Replacements in an Antibody Fv Facing Acyl Carrier Protein

The target is an acyl carrier protein from Protostomia, possibly shown as a single domain: KKFLSHVPLTLDMVNQRVLLVLRLYDKINPDKLTLESHFINDLGLDSLDHVEVIMAIEDEFGFEIPDSDAERLLTPAHIVQYIADKEDLH
The starting binder is an antibody Fv, with heavy chain (HC) and light chain (LC) each numbered sequentially from its first residue: VH: QVQLQQSGPELVKPGASVKMSCKASGYTFTLYFIGWVKQRTGQGLEWIGEIDPLNGQTYYNEKFKDKATLTADKSSNTAYMQLSSLTSEDSAVYFCARIVMAYGDSMAYWGQGTTVTVSS VL: DIELTQSPASLSASVGETVTITCRASGNIDNRLAWYQQKQGKSPQLLVYKASNLADGVPSRFSGSGSGTQYSLKINSLQPEDFGSYYCQHSSSSSSYTFGGGTKLEIK

Computed backbone of the complex, before any changes:
Amino acid sequence: KKFLSHVPLTLDMVNQRVLLVLRLYDKINPDKLTLESHFINDLGLDSLDHVEVIMAIEDEFGFEIPDSDAERLLTPAHIVQYIADKEDLH
Amino acid sequence: QVQLQQSGPELVKPGASVKMSCKASGYTFTLYFIGWVKQRTGQGLEWIGEIDPLNGQTYYNEKFKDKATLTADKSSNTAYMQLSSLTSEDSAVYFCARIVMAYGDSMAYWGQGTTVTVSS
Amino acid sequence: DIELTQSPASLSASVGETVTITCRASGNIDNRLAWYQQKQGKSPQLLVYKASNLADGVPSRFSGSGSGTQYSLKINSLQPEDFGSYYCQHSSSSSSYTFGGGTKLEIK
């Protein structure tokens, strides 16, 4: 968190941090995890698991994701896009 | 700069099909959904559907699910819409737009539109 | 599905006036509302997202407000380039996008 105040957040850093958070979630098989992996269809998460994943992402990046936005975030790539636009990354 | 360049106007006969394109540049194509919107002359905007270019998953307005087919080609950064069994009701301008999830699924970038004219 | 009702359907105003266009939703849309401007013969342009956030490059004379089911777009000190059609838009899911019927703004 302190290093973010001195180093601009990049898209590559967002990718890596999102995948790291997801790899550490105990119900995700890391061997099946890619930016394309659908949380429900490919990774087998239920709706409660999806909420927990979104909360873990919120904790990592330090902002809240409204439920209505979160419902659209069904792959790691969707989460990356959301963070990129939220943080205005270029 | 983010740009969506659509294919040129089409003059087609009833019963035929037409396929139009939406070529993206200036951003990572696979990161954002592409949505499609219909506008008949002098009329409002009507949602057709969207595609996730990363995996090809499509979502349609029920009204258009038997009319429109959305595809995407990652290698050319191009989304496509095919309209089938054309009637005069299909004569319209068709827009593609990039969906921004952080903006509440608003469309911040639009193509210039493709005009389809179905002549009797 | 959510329905959006825009009013008025058409409006005439003079340069320098302030106008307000409204969009009423058939149910609570939790500020997930966008406003677009469309000039004759052109594609729509995003003005406002999530009810009150001004899109990049949009003049500050435009503002959005509202909550729940009632939303407004306000244009202060109208300029000649502001004439055209205005649309509100909401999305509740990938297959449930809705546009309002539009408001045609004519400058006197």
Every structure here is computed, and so is every change in binding, which comes from a model that scores predicted interfaces; nothing was measured.

1. Owing to HC Y32Q/LC R32N, the complex is predicted to weaken greatly, and the starting design remains the current lead. HC Tyr32, in CDR-H1, packs against the target's Gln81 and Asp85 and hydrogen-bonds to Asp85. LC Arg32, in CDR-L1, rests on the target's Ser68 and forms a salt bridge with Asp69. For the variant, the model settles on no trustworthy placement, so the new contacts of Gln32 and Asn32 can't be read. The pair exchanges an aromatic ring for a polar chain and removes a positive charge facing an acidic residue. Either loss could plausibly hurt, and this variant can't separate them.

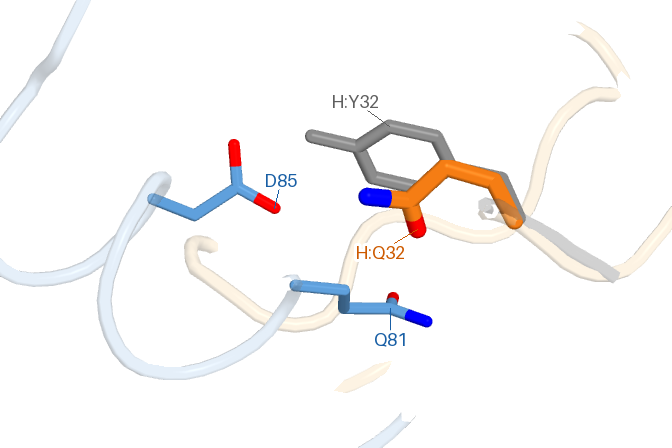
HC Y32Q laid onto the earlier design's pose, with the old side chain in gray, the new one in orange and the target's Gln81 and Asp85 in blue. Throughout, dashed lines are the polar contacts of just the one model drawn; a bond that most other predictions lack is treated as absent in the text.

2. Put simply, LC Y97V is predicted to make this binder stick to the target just as before, and the current lead stays in place. LC Tyr97, in CDR-L3, hydrogen-bonds to the target's Arg72. Valine has no side-chain group that can do this, and it makes no lasting contact with the target. Nearby serines pick up new contacts, though: LC Ser95 hydrogen-bonds to Arg72, while LC Ser93 packs against Glu71 and hydrogen-bonds to it. These polar contacts probably make up for what the tyrosine gave.

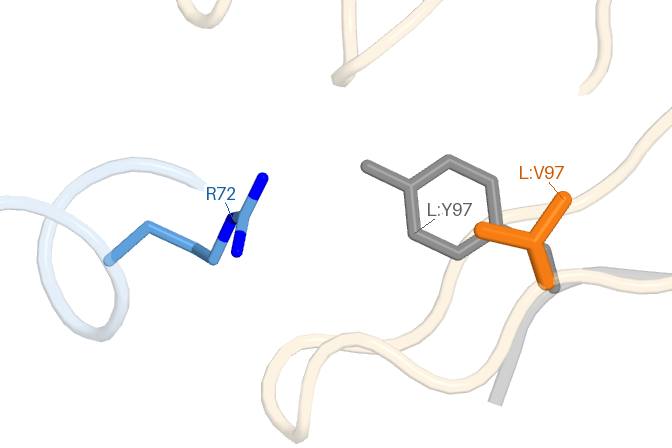
LC Y97V beside the target's Arg72.

3. Mutant LC K50I; target binding is predicted to be preserved, so the lead does not change. LC Lys50, in CDR-L2, forms a salt bridge with the target's Asp69. Isoleucine carries no charge and finds no steady partner there. The modelled pose shifts: HC Tyr32 gains a hydrogen bond to Gln81, HC Leu54 reaches Thr75 and HC Met101 reaches Tyr82, while HC Met101 leaves His78, HC Asp105 no longer packs on Arg72 and LC Arg32 no longer packs on Ser68. The salt bridge from LC Arg32 to Asp69 is not among the losses, which may be why the lysine's charge can be spared.

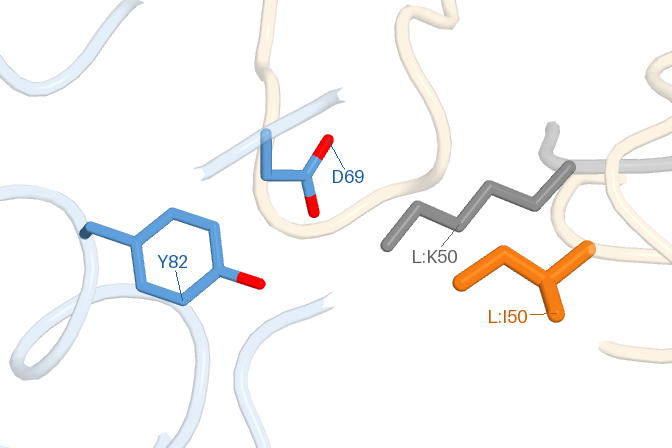
LC K50I, drawn with the target's Asp69 and Tyr82.

4. Mutant: HC M101V; predicted classification: affinity-enhancing. This variant becomes the current lead. HC Met101, in CDR-H3, packs against the target's Arg72, His78 and Gln81. Valine, which is shorter, keeps Arg72 but trades the other two for Asp69 and Tyr82. Around it, HC Tyr32 gains a hydrogen bond to Gln81, HC Leu54 packs on Thr75, and LC Arg32 hydrogen-bonds to Ser68. A likely reading is that the smaller hydrophobic side chain lets its neighbours settle closer to the target.

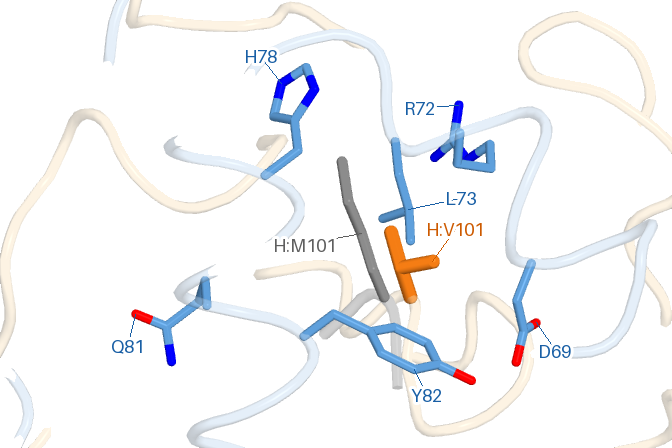
HC M101V among the target's Asp69, Arg72, Leu73, His78, Gln81 and Tyr82.

5. Variant HC L54F/HC D105R is modelled as a badly compromised binder, and the lead with HC Val101 stands. HC Leu54, in CDR-H2, packs against the target's Glu36 and Thr75. HC Asp105, in CDR-H3, packs on Arg72 and forms a salt bridge with it. No reliable pose emerges for the variant, so neither new side chain can be placed with confidence. Reversing the charge at 105 would set arginine against arginine, a probable source of trouble, but the larger ring at 54 may contribute too.

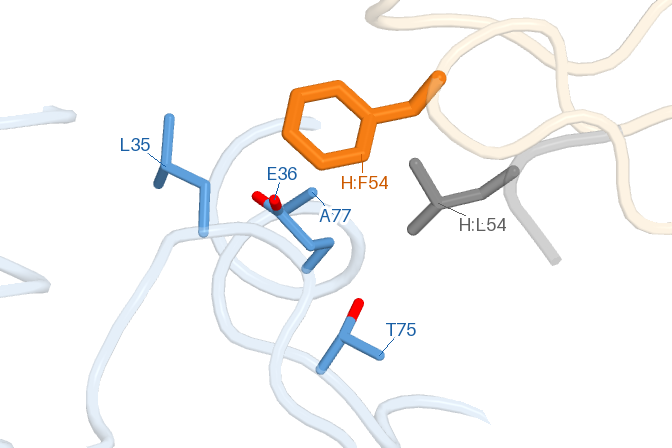
HC L54F near the target's Leu35, Glu36, Thr75 and Ala77.

6. Owing to HC Y32F, the complex is predicted to strengthen, and this variant takes over as the current lead. In the previous lead, HC Tyr32 packs on the target's Gln81 and Asp85 and hydrogen-bonds to both. Phenylalanine gives up those hydrogen bonds and packs on Gln81 and Ala84. New contacts gather at His90, the target's last residue: HC Val2 and HC Tyr27 pack on it, and HC Thr28 pairs with it backbone to backbone. HC Leu54 loses Thr75, HC Val101 loses Asp69, and LC Arg32 loses its hydrogen bond to Ser68. The ring without its hydroxyl probably suits the nonpolar surface of Ala84 better.

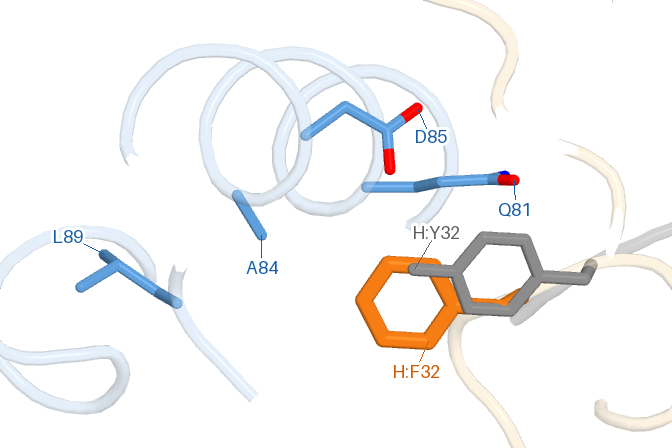
HC Y32F with the target's Gln81, Ala84, Asp85 and Leu89.

7. Put simply, HC V101N/HC A102W is predicted to make this binder stick to the target far less tightly, so the lead with HC Phe32 is kept. Both residues lie in CDR-H3. HC Val101 packs on the target's Arg72 and Tyr82, HC Ala102 packs on Tyr82, Asp85 and Lys86, and the backbone of each hydrogen-bonds to Asp85. The variant's pose is too uncertain to show what replaces these contacts. Asparagine puts a polar group where a hydrophobic one sat, and tryptophan is far bulkier than alanine; either change, or both, may be to blame.

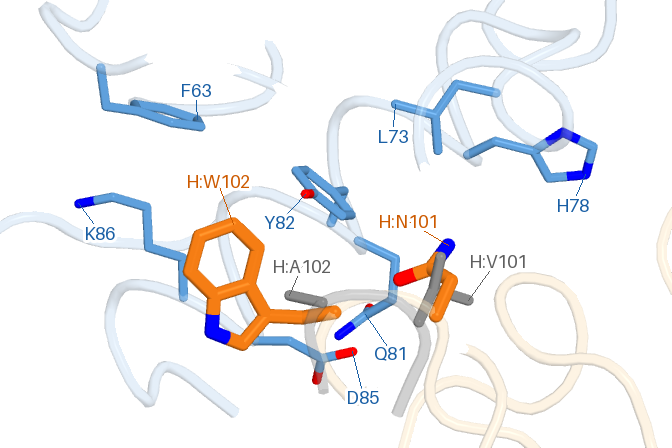
HC V101N and HC A102W with the target's Phe63, Leu73, His78, Gln81, Tyr82, Asp85 and Lys86.

8. Mutant HC A102V; target binding is predicted to diminish, and the current lead is unchanged. Valine still packs on the target's Tyr82, Asp85 and Lys86, as HC Ala102 does. What disappears is the backbone hydrogen bond from 102 to Asp85, along with the one from HC Val101 to Asp85 and the one from HC Leu31 to Gln81. HC Val2 also leaves His90. HC Phe32 now packs on Asp85, and HC Arg98 forms a salt bridge with it, but these gains don't appear to be enough. The extra bulk probably keeps the loop's backbone from sitting as close.

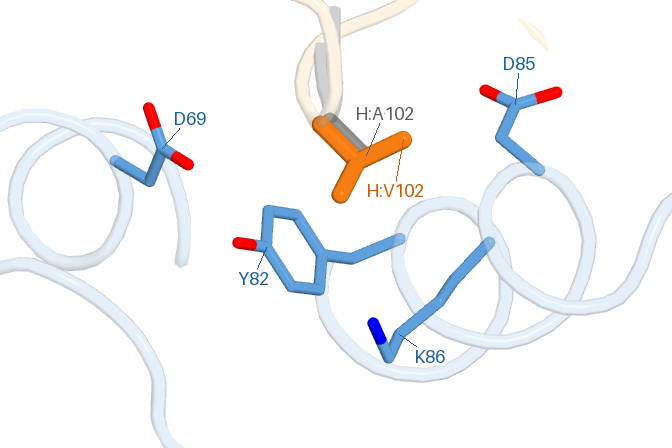
HC A102V with the target's Asp69, Tyr82, Asp85 and Lys86.

9. Mutant: HC V101T; predicted classification: strongly affinity-reducing. The lead keeps its valine. Threonine is close to valine in size and packs on the target's Arg72 and Tyr82 as valine does, adding Asp69. Yet the backbone hydrogen bond from 101 to Asp85 is gone, HC Leu31 loses its backbone hydrogen bond to Gln81, and HC Val2 and HC Tyr27 both come away from His90. Since size hardly changes, the added hydroxyl is the likelier culprit: this spot seems to favor a purely hydrophobic side chain.

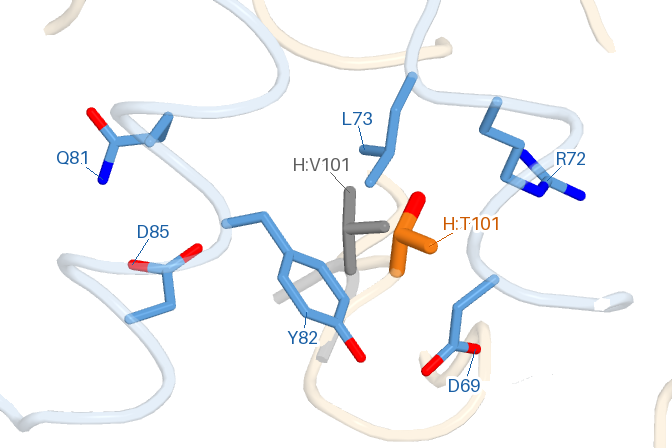
HC V101T with the target's Asp69, Arg72, Leu73, Gln81, Tyr82 and Asp85.

10. Variant HC R98Y/LC R32S is predicted to behave as a much poorer binder, and the lead holds. HC Arg98, in CDR-H3, makes only marginal contact with the target's Asp85 and His90, whereas LC Arg32 packs on Ser68 and forms a salt bridge with Asp69. Neither replacement keeps a steady contact. HC Val101 gains Asp69, but HC Val2 leaves His90, and HC Thr28 loses both its backbone pairing with His90 and its side chain's hydrogen bond to that residue's backbone. Two positive charges vanish near acidic residues, which probably matters, though the share of each is unknown.

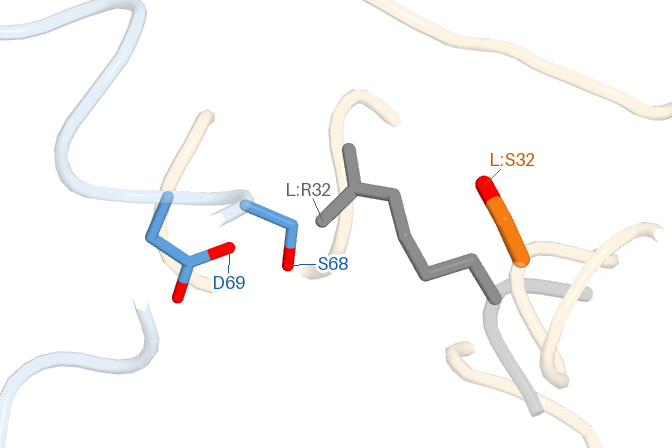
LC R32S facing the target's Ser68 and Asp69.

11. Owing to HC L31T/HC V101M, the complex is predicted to strengthen, and this variant becomes the current lead. HC Leu31, in CDR-H1, packs on the target's Leu11 and Val80, and its backbone hydrogen-bonds to Gln81. Threonine packs on Leu11 and Gln81 without that hydrogen bond, which the backbone of HC Ile99 now supplies. Methionine, the starting residue at 101, packs on Arg72 and Gln81 and keeps the backbone hydrogen bond to Asp85. HC Thr28 gains Leu11 and HC Phe32 gains His90, while HC Phe33 loses Arg72 and HC Asp52 loses its hydrogen bond to His78. The longer hydrophobic chain may help by reaching Gln81, but the benefit can't be divided between the two edits.

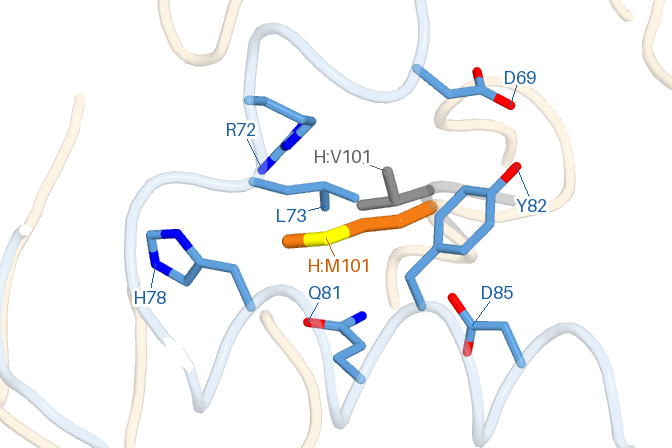
HC V101M with the target's Asp69, Arg72, Leu73, His78, Gln81, Tyr82 and Asp85.

12. Put simply, HC M101Q/HC A102V is predicted to make this binder stick to the target much less tightly, and the lead with HC Thr31 and HC Met101 remains. HC Met101 packs on the target's Arg72 and Gln81, HC Ala102 packs on Tyr82, Asp85 and Lys86, and both hydrogen-bond to Asp85 through their backbones. The model offers no dependable pose for the pair. Glutamine is about as long as methionine but polar, and valine at 102 already looked unfavorable by itself in an earlier lead, so both edits are plausible contributors.

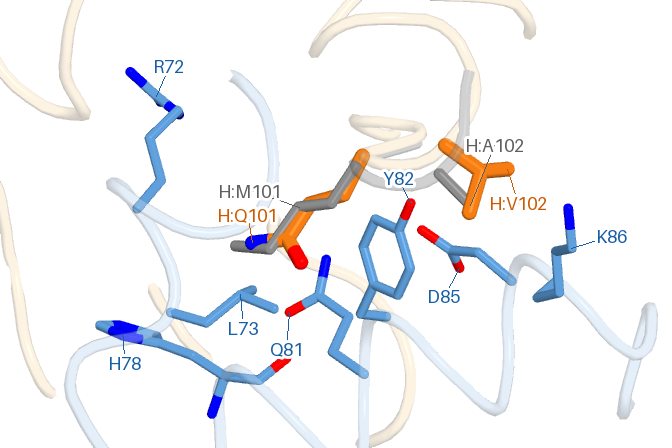
HC M101Q and HC A102V with the target's Arg72, Leu73, His78, Gln81, Tyr82, Asp85 and Lys86.

13. Mutant HC T28R/HC F32H; target binding is predicted to diminish sharply, and the lead is retained. HC Thr28, in CDR-H1, packs on the target's Leu11 and holds His90 by backbone pairing and a side-chain hydrogen bond. Arginine stays on Leu11 and gains a salt bridge with Asp12, but the hold on His90 is lost. HC Phe32 packs on Gln81, Ala84, Asp85 and His90; histidine keeps only the Gln81 packing and adds a hydrogen bond to Asp85. HC Met101 gains His78, while HC Val2 loses His90, HC Thr31 loses Gln81 and HC Phe33 loses its backbone hydrogen bond to Gln81. New polar contacts apparently don't repay the lost packing, though the two edits remain entangled.

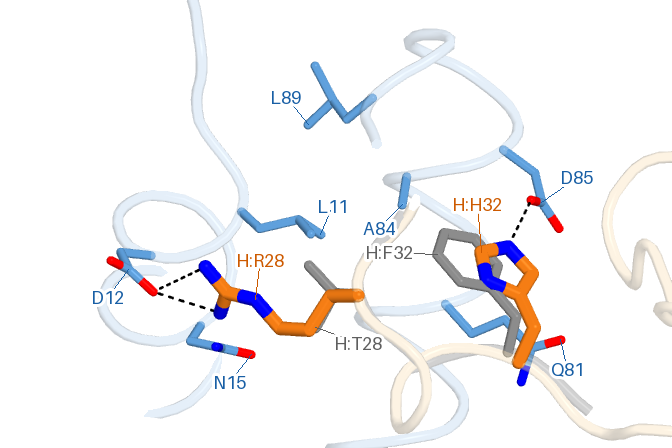
HC T28R and HC F32H with the target's Leu11, Asp12, Asn15, Gln81, Ala84, Asp85 and Leu89.

14. Mutant: HC D52N; predicted classification: strongly affinity-reducing. The lead keeps its aspartate. HC Asp52, in CDR-H2, only grazes the target's His78, and asparagine only grazes Ala77. Nearby, HC Leu54 swaps Glu36 for Leu35, HC Asn55 hydrogen-bonds to Glu36 and HC Met101 packs on His78, while HC Val2 loses His90 and HC Thr31 loses Gln81. The two side chains are almost the same size, so the missing negative charge may matter, but these contacts don't account for so large a drop.

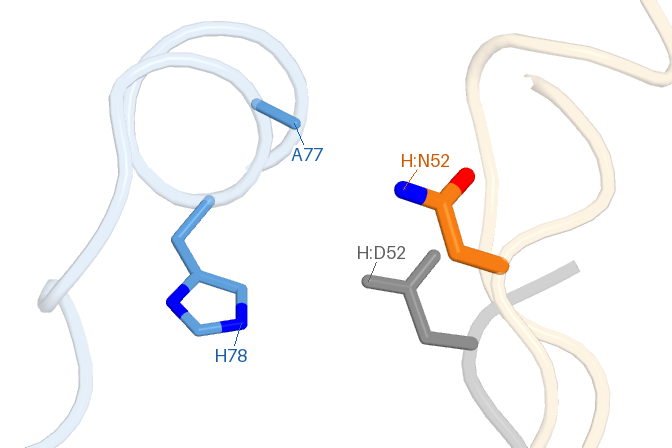
HC D52N beside the target's Ala77 and His78.

15. Variant HC F33Y is predicted to behave as a weaker binder, so the lead persists. HC Phe33, in CDR-H1, packs on the target's His78, and its backbone hydrogen-bonds to Gln81. Tyrosine keeps both contacts and adds a hydrogen bond to His78. The one listed loss is next door, where HC Phe32 no longer packs on His90. The added hydroxyl may cost more than its hydrogen bond returns, though the contacts give only a thin explanation.

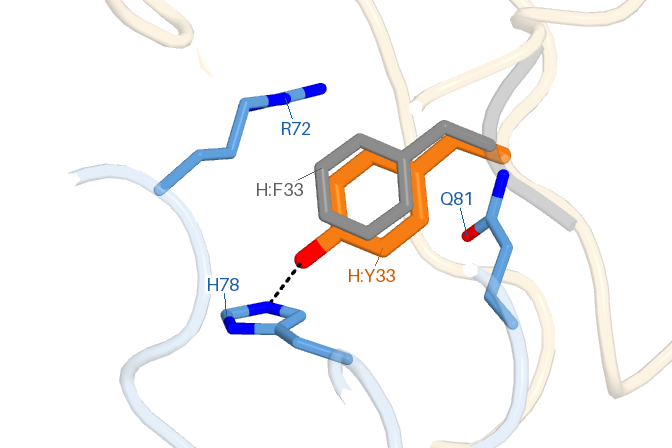
HC F33Y with the target's Arg72, His78 and Gln81.

16. Owing to HC A102I, the complex is predicted to weaken greatly, and the lead is not replaced. Isoleucine packs on the target's Tyr82, Asp85 and Lys86, just as HC Ala102 does, but the backbone hydrogen bond from 102 to Asp85 is missing. HC Arg98 forms a salt bridge with Asp85 and gives up its hydrogen bond to His90, which HC Phe32 also leaves. As with valine here, added bulk probably disturbs a close backbone fit.

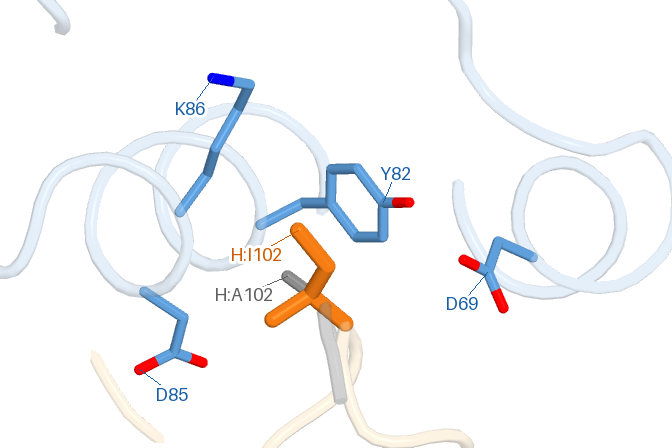
HC A102I with the target's Asp69, Tyr82, Asp85 and Lys86.

The best design overall is the lead from variant 11. It differs from the start only by HC L31T and HC Y32F, since position 101 has returned to methionine, and it is predicted to bind far better than the start: VH: QVQLQQSGPELVKPGASVKMSCKASGYTFTTFFIGWVKQRTGQGLEWIGEIDPLNGQTYYNEKFKDKATLTADKSSNTAYMQLSSLTSEDSAVYFCARIVMAYGDSMAYWGQGTTVTVSS VL: DIELTQSPASLSASVGETVTITCRASGNIDNRLAWYQQKQGKSPQLLVYKASNLADGVPSRFSGSGSGTQYSLKINSLQPEDFGSYYCQHSSSSSSYTFGGGTKLEIK

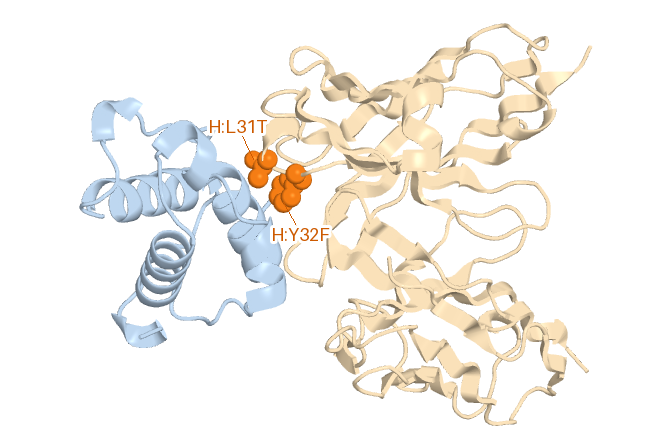
The whole final complex, with the target in pale blue, the binder in pale orange and the side chains that differ from the start as orange spheres.

What does this target want from a binder? The predictions favor a heavy chain that lies closely along the target's helix from His78 to Lys86 and reaches His90 at the chain's end. At HC 32, they favor phenylalanine over tyrosine; glutamine and histidine fared badly, though only alongside other edits. At HC 101, they favor a hydrophobic side chain, valine or methionine depending on the background. Threonine alone was costly there, and asparagine and glutamine did poorly in pairs. HC 102 should stay small: valine and isoleucine each weakened the prediction alone, even with their packing intact. HC 33 is better as phenylalanine than tyrosine, and HC 52 better as aspartate than asparagine, for reasons the contacts leave open. Threonine at HC 31 is promising but was never tested alone.

Charge matters around the target's Asp69 and Arg72. Keeping LC Arg32 opposite Asp69 and HC Asp105 opposite Arg72 looks prudent, though both were changed only in pairs. LC Lys50 and LC Tyr97 seem more forgiving, since each could be replaced in the starting design with little predicted effect. Above all, the predictions advise against adding bulk at HC 102 or polar groups at HC 101, and against counting a new hydrogen bond or salt bridge as a gain before checking what the neighbouring residues lose.